Biochemist: The target is a DNA repair protein from [Flexibacter] sp. ATCC 35208.

Its sequence is: MEELLIESTRLKAAEVELIYKSRVKVADRFVIASSKDAYRLLSGTWNKDTIEMREELKVVFLNRAGHVLGIMTNSTGGIDATTVEIRHIFAAALKAHACSIIISHNHPSGALKPSRADDMMTEGIKQAGEILNIKLLDHLIVTTDGYFSYGDEGLIWPLFCSFHTQ

The starting minibinder is: SLPEELRQARARYLNGEITPRQMKRALRRLLRAAEALGDVALATAVRAVHEANFGPRDVENDISGDD

Folding the sequences together gives this model.
Amino acid sequence: MEELLIESTRLKAAEVELIYKSRVKVADRFVIASSKDAYRLLSGTWNKDTIEMREELKVVFLNRAGHVLGIMTNSTGGIDATTVEIRHIFAAALKAHACSIIISHNHPSGALKPSRADDMMTEGIKQAGEILNIKLLDHLIVTTDGYFSYGDEGLIWPLFCSFHTQ
Amino acid sequence: SLPEELRQARARYLNGEITPRQMKRALRRLLRAAEALGDVALATAVRAVHEANFGPRDVENDISGDD
């Protein structure tokens, strides 16, 4: 079985690396329909040598059908509310023609609880995405033992305004 | 509103209705407005649109050098 090759795009130091393997048939594309799908993809592609050493941010770019267009690994340096890294995420999303994104970062400590910095960064990405019509679908915190999903916890979109009201 | 102006400028540029020079000028105006309002999300979005279309060069510098 041929595995979908998903490669990172980095937008620091004025460089963008996005590799999309166009030879993957539509029926064989990785499809994300849940936080569990996102975790399966991310855990399978996260470098085991770095997941416990330093914080990294990864961004999954999705089309309208929920097919993965690519994965970008942000540079090391931690996660904060600075606008520099957020703009690089959306520049890559715009170049990839993404309709939505999922962000993910690891906690080297193993903690599955969002920090205040995580919350502020998530809100900044959500707001920029709303301006650009590129929806932030979820934010996962990943460790070697599991994950936390902002989406599953109702922390990105208010539940009373959500899809549960028909 | 400023977010709608950004989206409209991008759409017009991608449709060929405005030139690269006109697009860069619109982005610089929008960036200055966003910064004056302290609107971090809009400033981020403007810089992302510029970077996606013209590279990582700073919006302010790119406008001044556009011919």

Structural biologist: All the structures and binding changes here come from computation rather than measurement.

Biochemist: What does A48F/E51L do to the binder?

Structural biologist: Predicted binding is much weaker. Originally, A48 on the binder's third helix rests against target R87 and F90, and E51 against target A91. The candidate has no reliable placement on the target. Phenylalanine may be too bulky for alanine's space, though the two mutations' effects can't be separated.

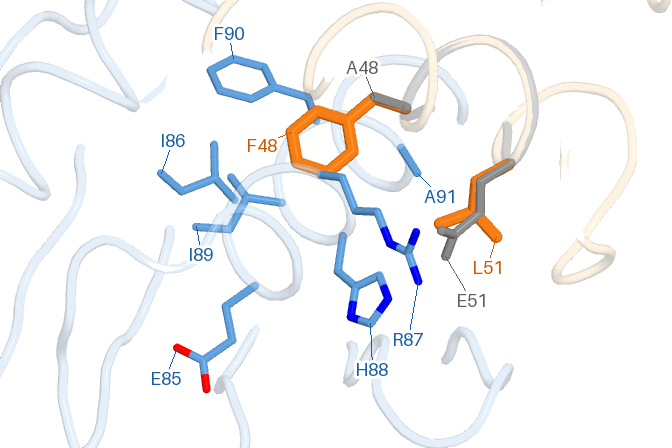
A48F/E51L is overlaid on the earlier pose near target R87, F90 and A91, with old side chains gray, new ones orange and target residues blue. Each close-up shows one of several predicted models, with close polar atoms joined by dashes; the text counts only contacts that most of the models share.

Biochemist: And with those residues swapped, A48L/E51F?

Structural biologist: This is also predicted to bind far more weakly, with no dependable binding geometry. Target F90 and A91 are nonpolar, but extra hydrophobic bulk helps only if it fits, and there may be too little room.

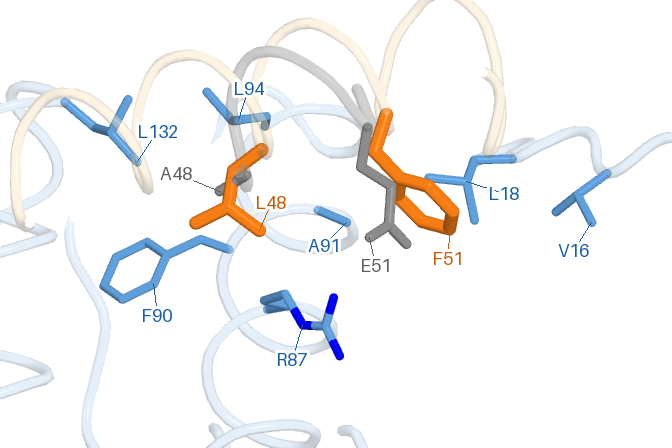
A48L/E51F appears with target R87, F90, A91 and L94.

Biochemist: How about V49L/A52Q?

Structural biologist: It is expected to reduce affinity sharply. On the same helix, V49 grazes target L94 and L132, while A52 nestles against target A91 and L94. The new contacts are uncertain, but a longer, polar glutamine plausibly suits that nonpolar patch poorly.

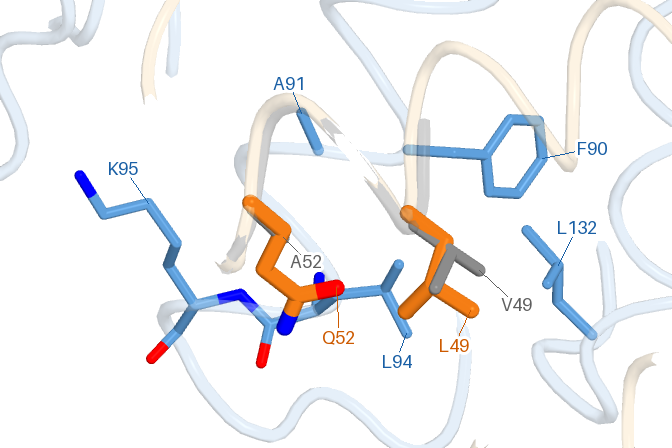
V49L/A52Q is laid onto the earlier pose beside target A91, L94 and L132.

Biochemist: What happens with A48G/A52S?

Structural biologist: Predicted binding is far weaker, and no clear pose emerges. Both alanines press methyl groups against the target, between R87 and L94. Glycine removes one and tends to loosen helices, while serine makes the other polar, so smallness alone seems insufficient.

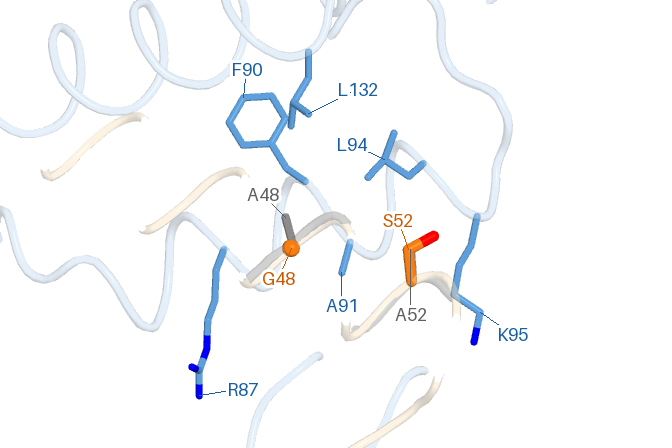
A48G/A52S is superimposed on the earlier pose near target R87, F90, A91 and L94.

Biochemist: And E51G/A52S?

Structural biologist: The candidate is predicted to bind much more weakly. Both original residues touch target A91, and their replacements can't be placed reliably. Lost packing or a less stable helix could be responsible. Serine again comes with a glycine, so its own effect remains unknown.

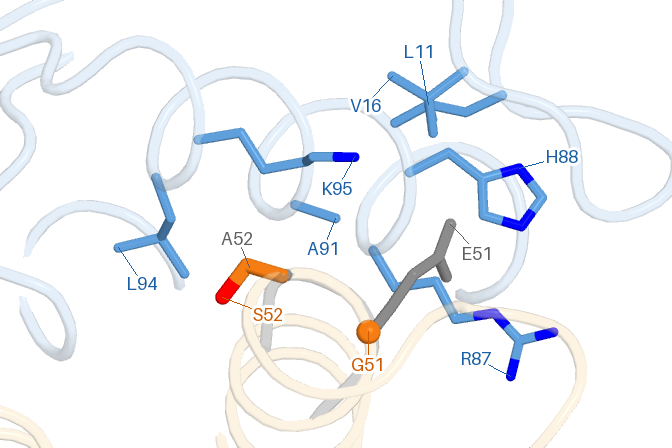
E51G/A52S is set on the earlier pose with target H88, A91 and L94.

Biochemist: What does R7N/L42A do?

Structural biologist: It is expected to reduce affinity greatly. R7, on the binder's first helix, hydrogen-bonds to the backbone of target I131, and L42, on the third, lies against that same residue. Shorter side chains may not reach it, although the candidate's pose is unresolved.

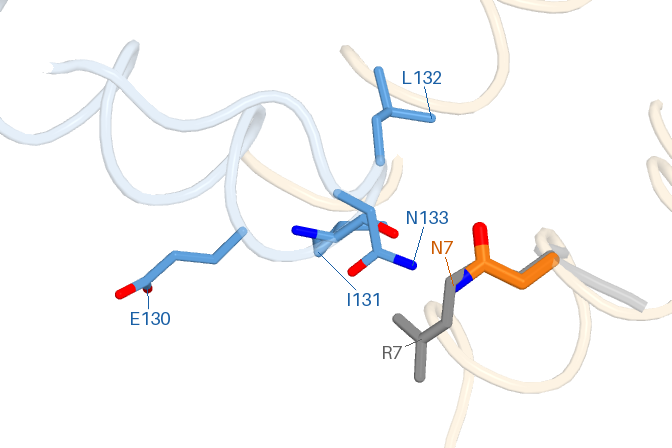
R7N is overlaid on the earlier pose near target E130, I131 and N133.

Biochemist: How does L6A/L42F fare?

Structural biologist: Much weaker binding is predicted, without a trustworthy pose. L6, on the first helix, only brushes target I131 and L132, but it might also support the binder's fold. Alanine could leave a gap there, and a rigid ring at 42 may fit target I131 less well than leucine.

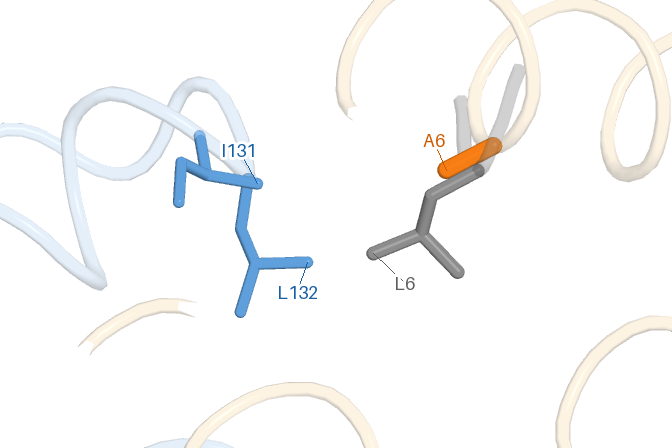
L6A is laid onto the earlier pose beside target I131 and L132.

Biochemist: What about L6E/R7K?

Structural biologist: Predicted binding is weaker, though the drop is smaller than the others so far. The new arrangement is uncertain. Glutamate would bring charge near nonpolar target I131 and L132, and lysine, while still positive, may not reproduce arginine's hydrogen bond to the target backbone.

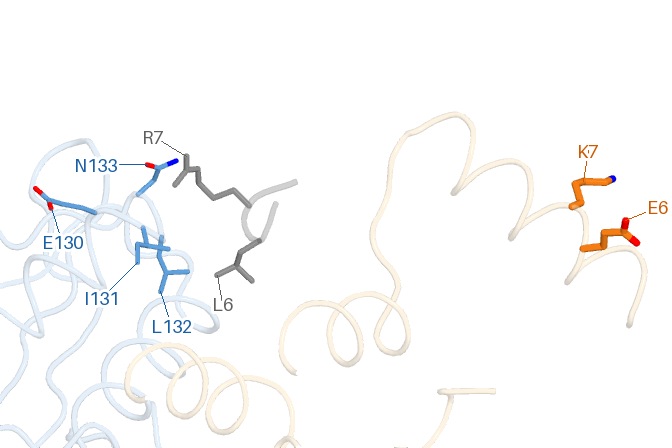
L6E/R7K is superimposed on the earlier pose near target I131 and L132.

Biochemist: And A41D/R47D?

Structural biologist: That pair is predicted to bind far more weakly, so the starting sequence remains the working design. On the third helix, A41 contacts target Q127, and R47 leans on target R87 despite their like charges. Reversing the charge sounds attractive, yet no convincing pose results. Aspartate is a poor helix former, and its charge may be unwelcome at 41.

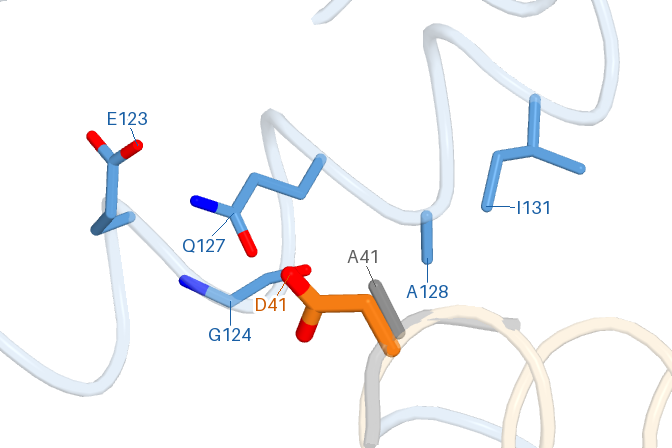
A41D is set on the earlier pose with target E123, Q127 and I131.

Biochemist: What comes of E5Q/E60Y?

Structural biologist: Predicted binding is much stronger, and this becomes the working design. Neither position 5, on the first helix, nor 60, in a loop, has a lasting target contact before or after. Removing two negative charges might alter the binder's overall electrostatics or conformation, but the contacts don't explain the gain.

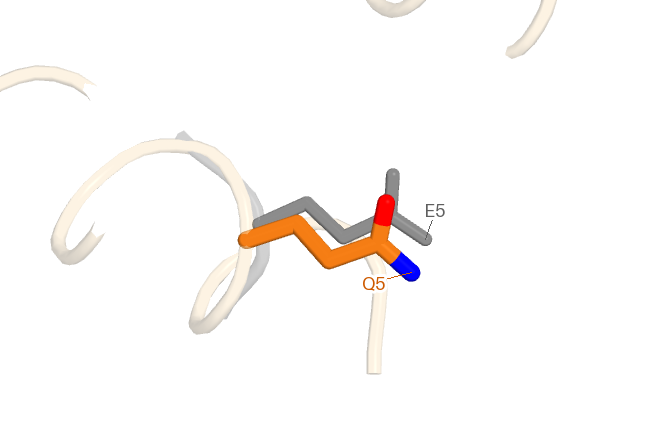
E5Q is shown with no target residue close enough to draw.

Biochemist: On that background, what about L42V/V49T?

Structural biologist: It is expected to reduce affinity substantially, and the binder's placement becomes unclear. Valine may fall short of target I131, which L42 reaches, while threonine adds a hydroxyl where V49 skims target L94 and L132. Either could erode the nonpolar fit.

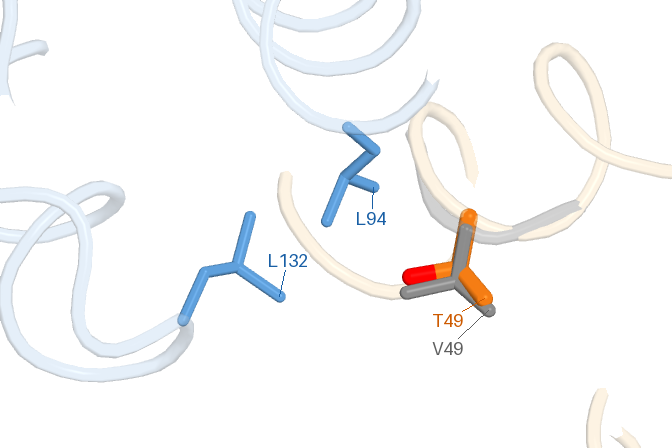
V49T is overlaid on the earlier pose beside target L94 and L132.

Biochemist: How about R7Y/L42S?

Structural biologist: Predicted binding is far weaker. The binder shifts to a different pose, in which Y7 lies against target A33, S34, S35, L137 and D138, hydrogen-bonding to D138, and S42 has no consistent partner. Both positions lose their hold on target I131, and the new contacts apparently don't compensate.

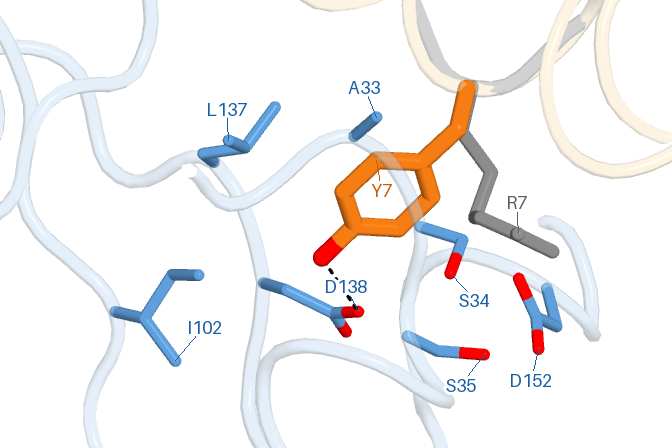
R7Y appears near target A33, S34, S35, L137 and D138, with the old binder laid onto the new pose.

Biochemist: And L6G/L42R?

Structural biologist: This candidate is predicted to bind much more weakly, with no settled pose. Both leucines border target I131, L6 only lightly. Glycine may destabilize the first helix, and arginine would put a charge against a hydrophobic side chain.

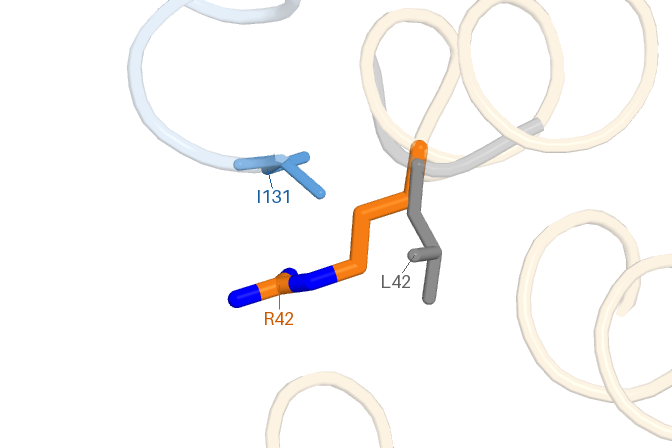
L42R is superimposed on the earlier pose next to target I131.

Biochemist: What does A48I/P56F give?

Structural biologist: Much weaker predicted binding, and no reliable view of the new contacts. P56 is a loop residue with no regular target partner, whereas A48 sits against target R87 and F90. Every candidate replacing A48 has fared badly, suggesting a snug fit for alanine, though none changes it alone.

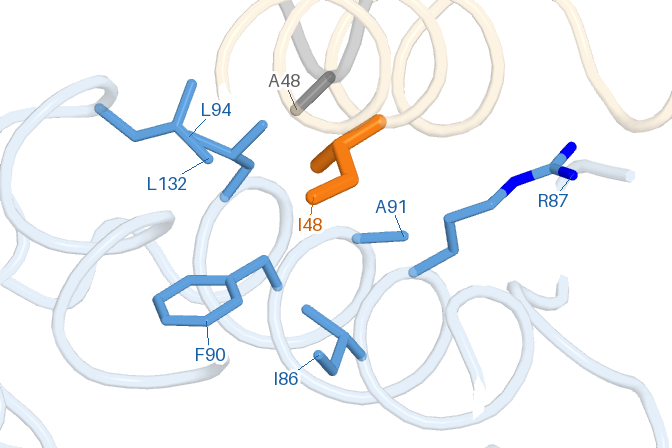
A48I is shown among target I86, R87, F90 and A91.

Biochemist: What happens with R10L/I63D?

Structural biologist: It is predicted to bind more tightly, so both mutations join the working design. On the first helix, R10 rests on target L94, which L10 only brushes. Loop position 63 has no persistent contact either way. Removing a charge beside a nonpolar residue may help, but the gain can't be assigned to either mutation.

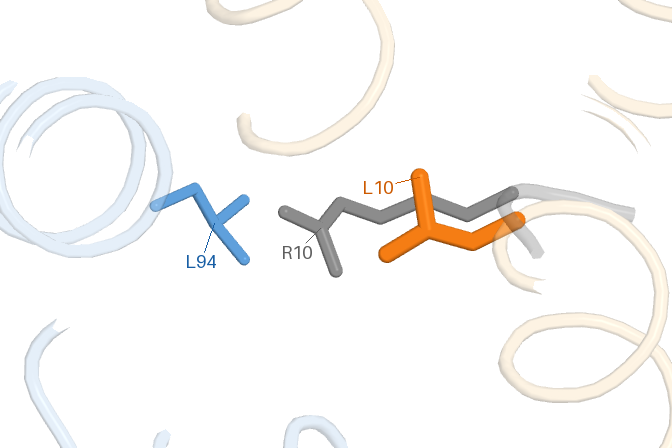
R10L appears beside target L94.

Biochemist: How does N53L/D63F fare?

Structural biologist: It is expected to reduce affinity, so N53 and D63 stay. Neither position 53, on the third helix, nor loop position 63 engages the target consistently, before or after. Both become hydrophobic without gaining a partner, but the contacts leave the loss unexplained.

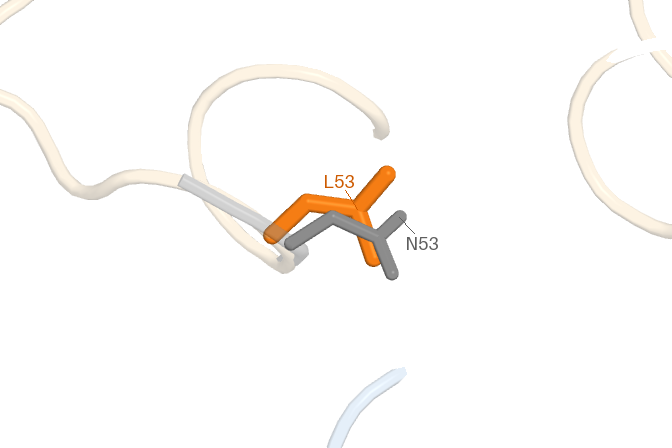
N53L is shown without any target residue near enough to include.

Biochemist: And R47M/P56D?

Structural biologist: This pair is expected to enhance affinity, and it is carried forward. M47 keeps R47's packing against target R87 without the positive charge, while D56 forms a salt bridge to R87 from a loop position that had no stable contact. Both changes plausibly suit that arginine, though their shares are unknown.

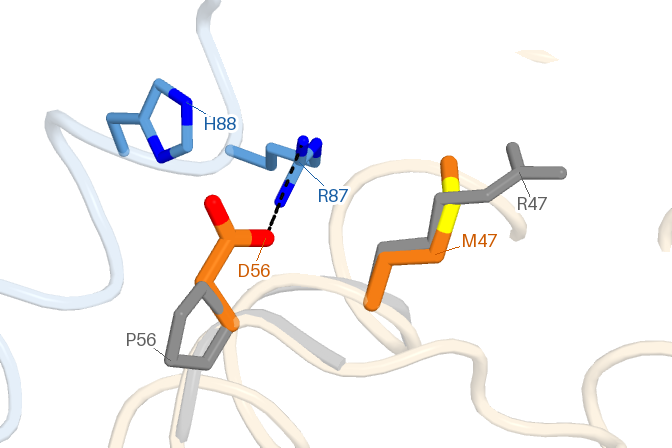
R47M/P56D is shown with target R87 and H88.

Biochemist: Which design is best overall?

Structural biologist: The one carrying E5Q/R10L/R47M/P56D/E60Y/I63D. It is predicted to bind much more tightly than the start, with a confidently modelled interface.

Its sequence is: SLPEQLRQALARYLNGEITPRQMKRALRRLLRAAEALGDVALATAVMAVHEANFGDRDVYNDDSGDD

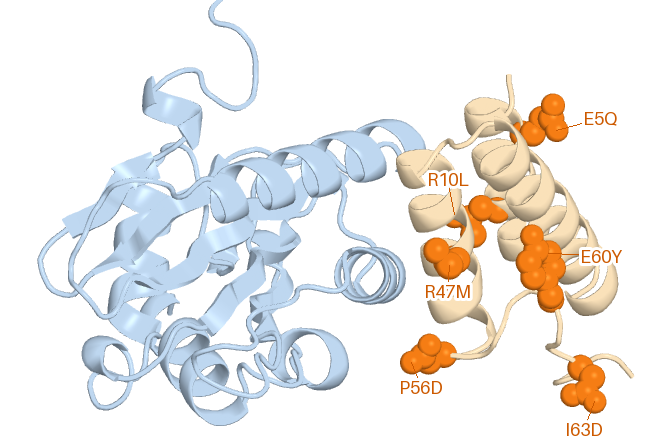
The final complex shows the target in pale blue, the binder in pale orange and the side chains that differ from the start as orange spheres.

Biochemist: So what does this target want from a binder?

Structural biologist: The predictions favor a close-fitting third helix with mostly small or aliphatic side chains. Binder A41 meets target Q127, T44 meets I86 and R87, A45 meets I131 and L132, A48 meets R87 and F90, and A52 meets A91 and L94. Target I131 is also held by packing from binder P3 and L42, and by a hydrogen bond from binder R7 to its backbone.

Around target R87, they favor neutral packing and nearby acids. In the final binder, M47 lies against it while D56 and E51 form salt bridges to it, with E51 also hydrogen-bonding to target H88. They favor keeping Q5 with Y60 and L10 with D63 too, although direct contacts explain little of those gains.

The predictions disfavor candidates that put bulk at 48 or 52, replace R7, L42 or E51, or introduce glycine or aspartate into the contacting helices. Since the mutations all come in pairs, each single-position preference remains an inference.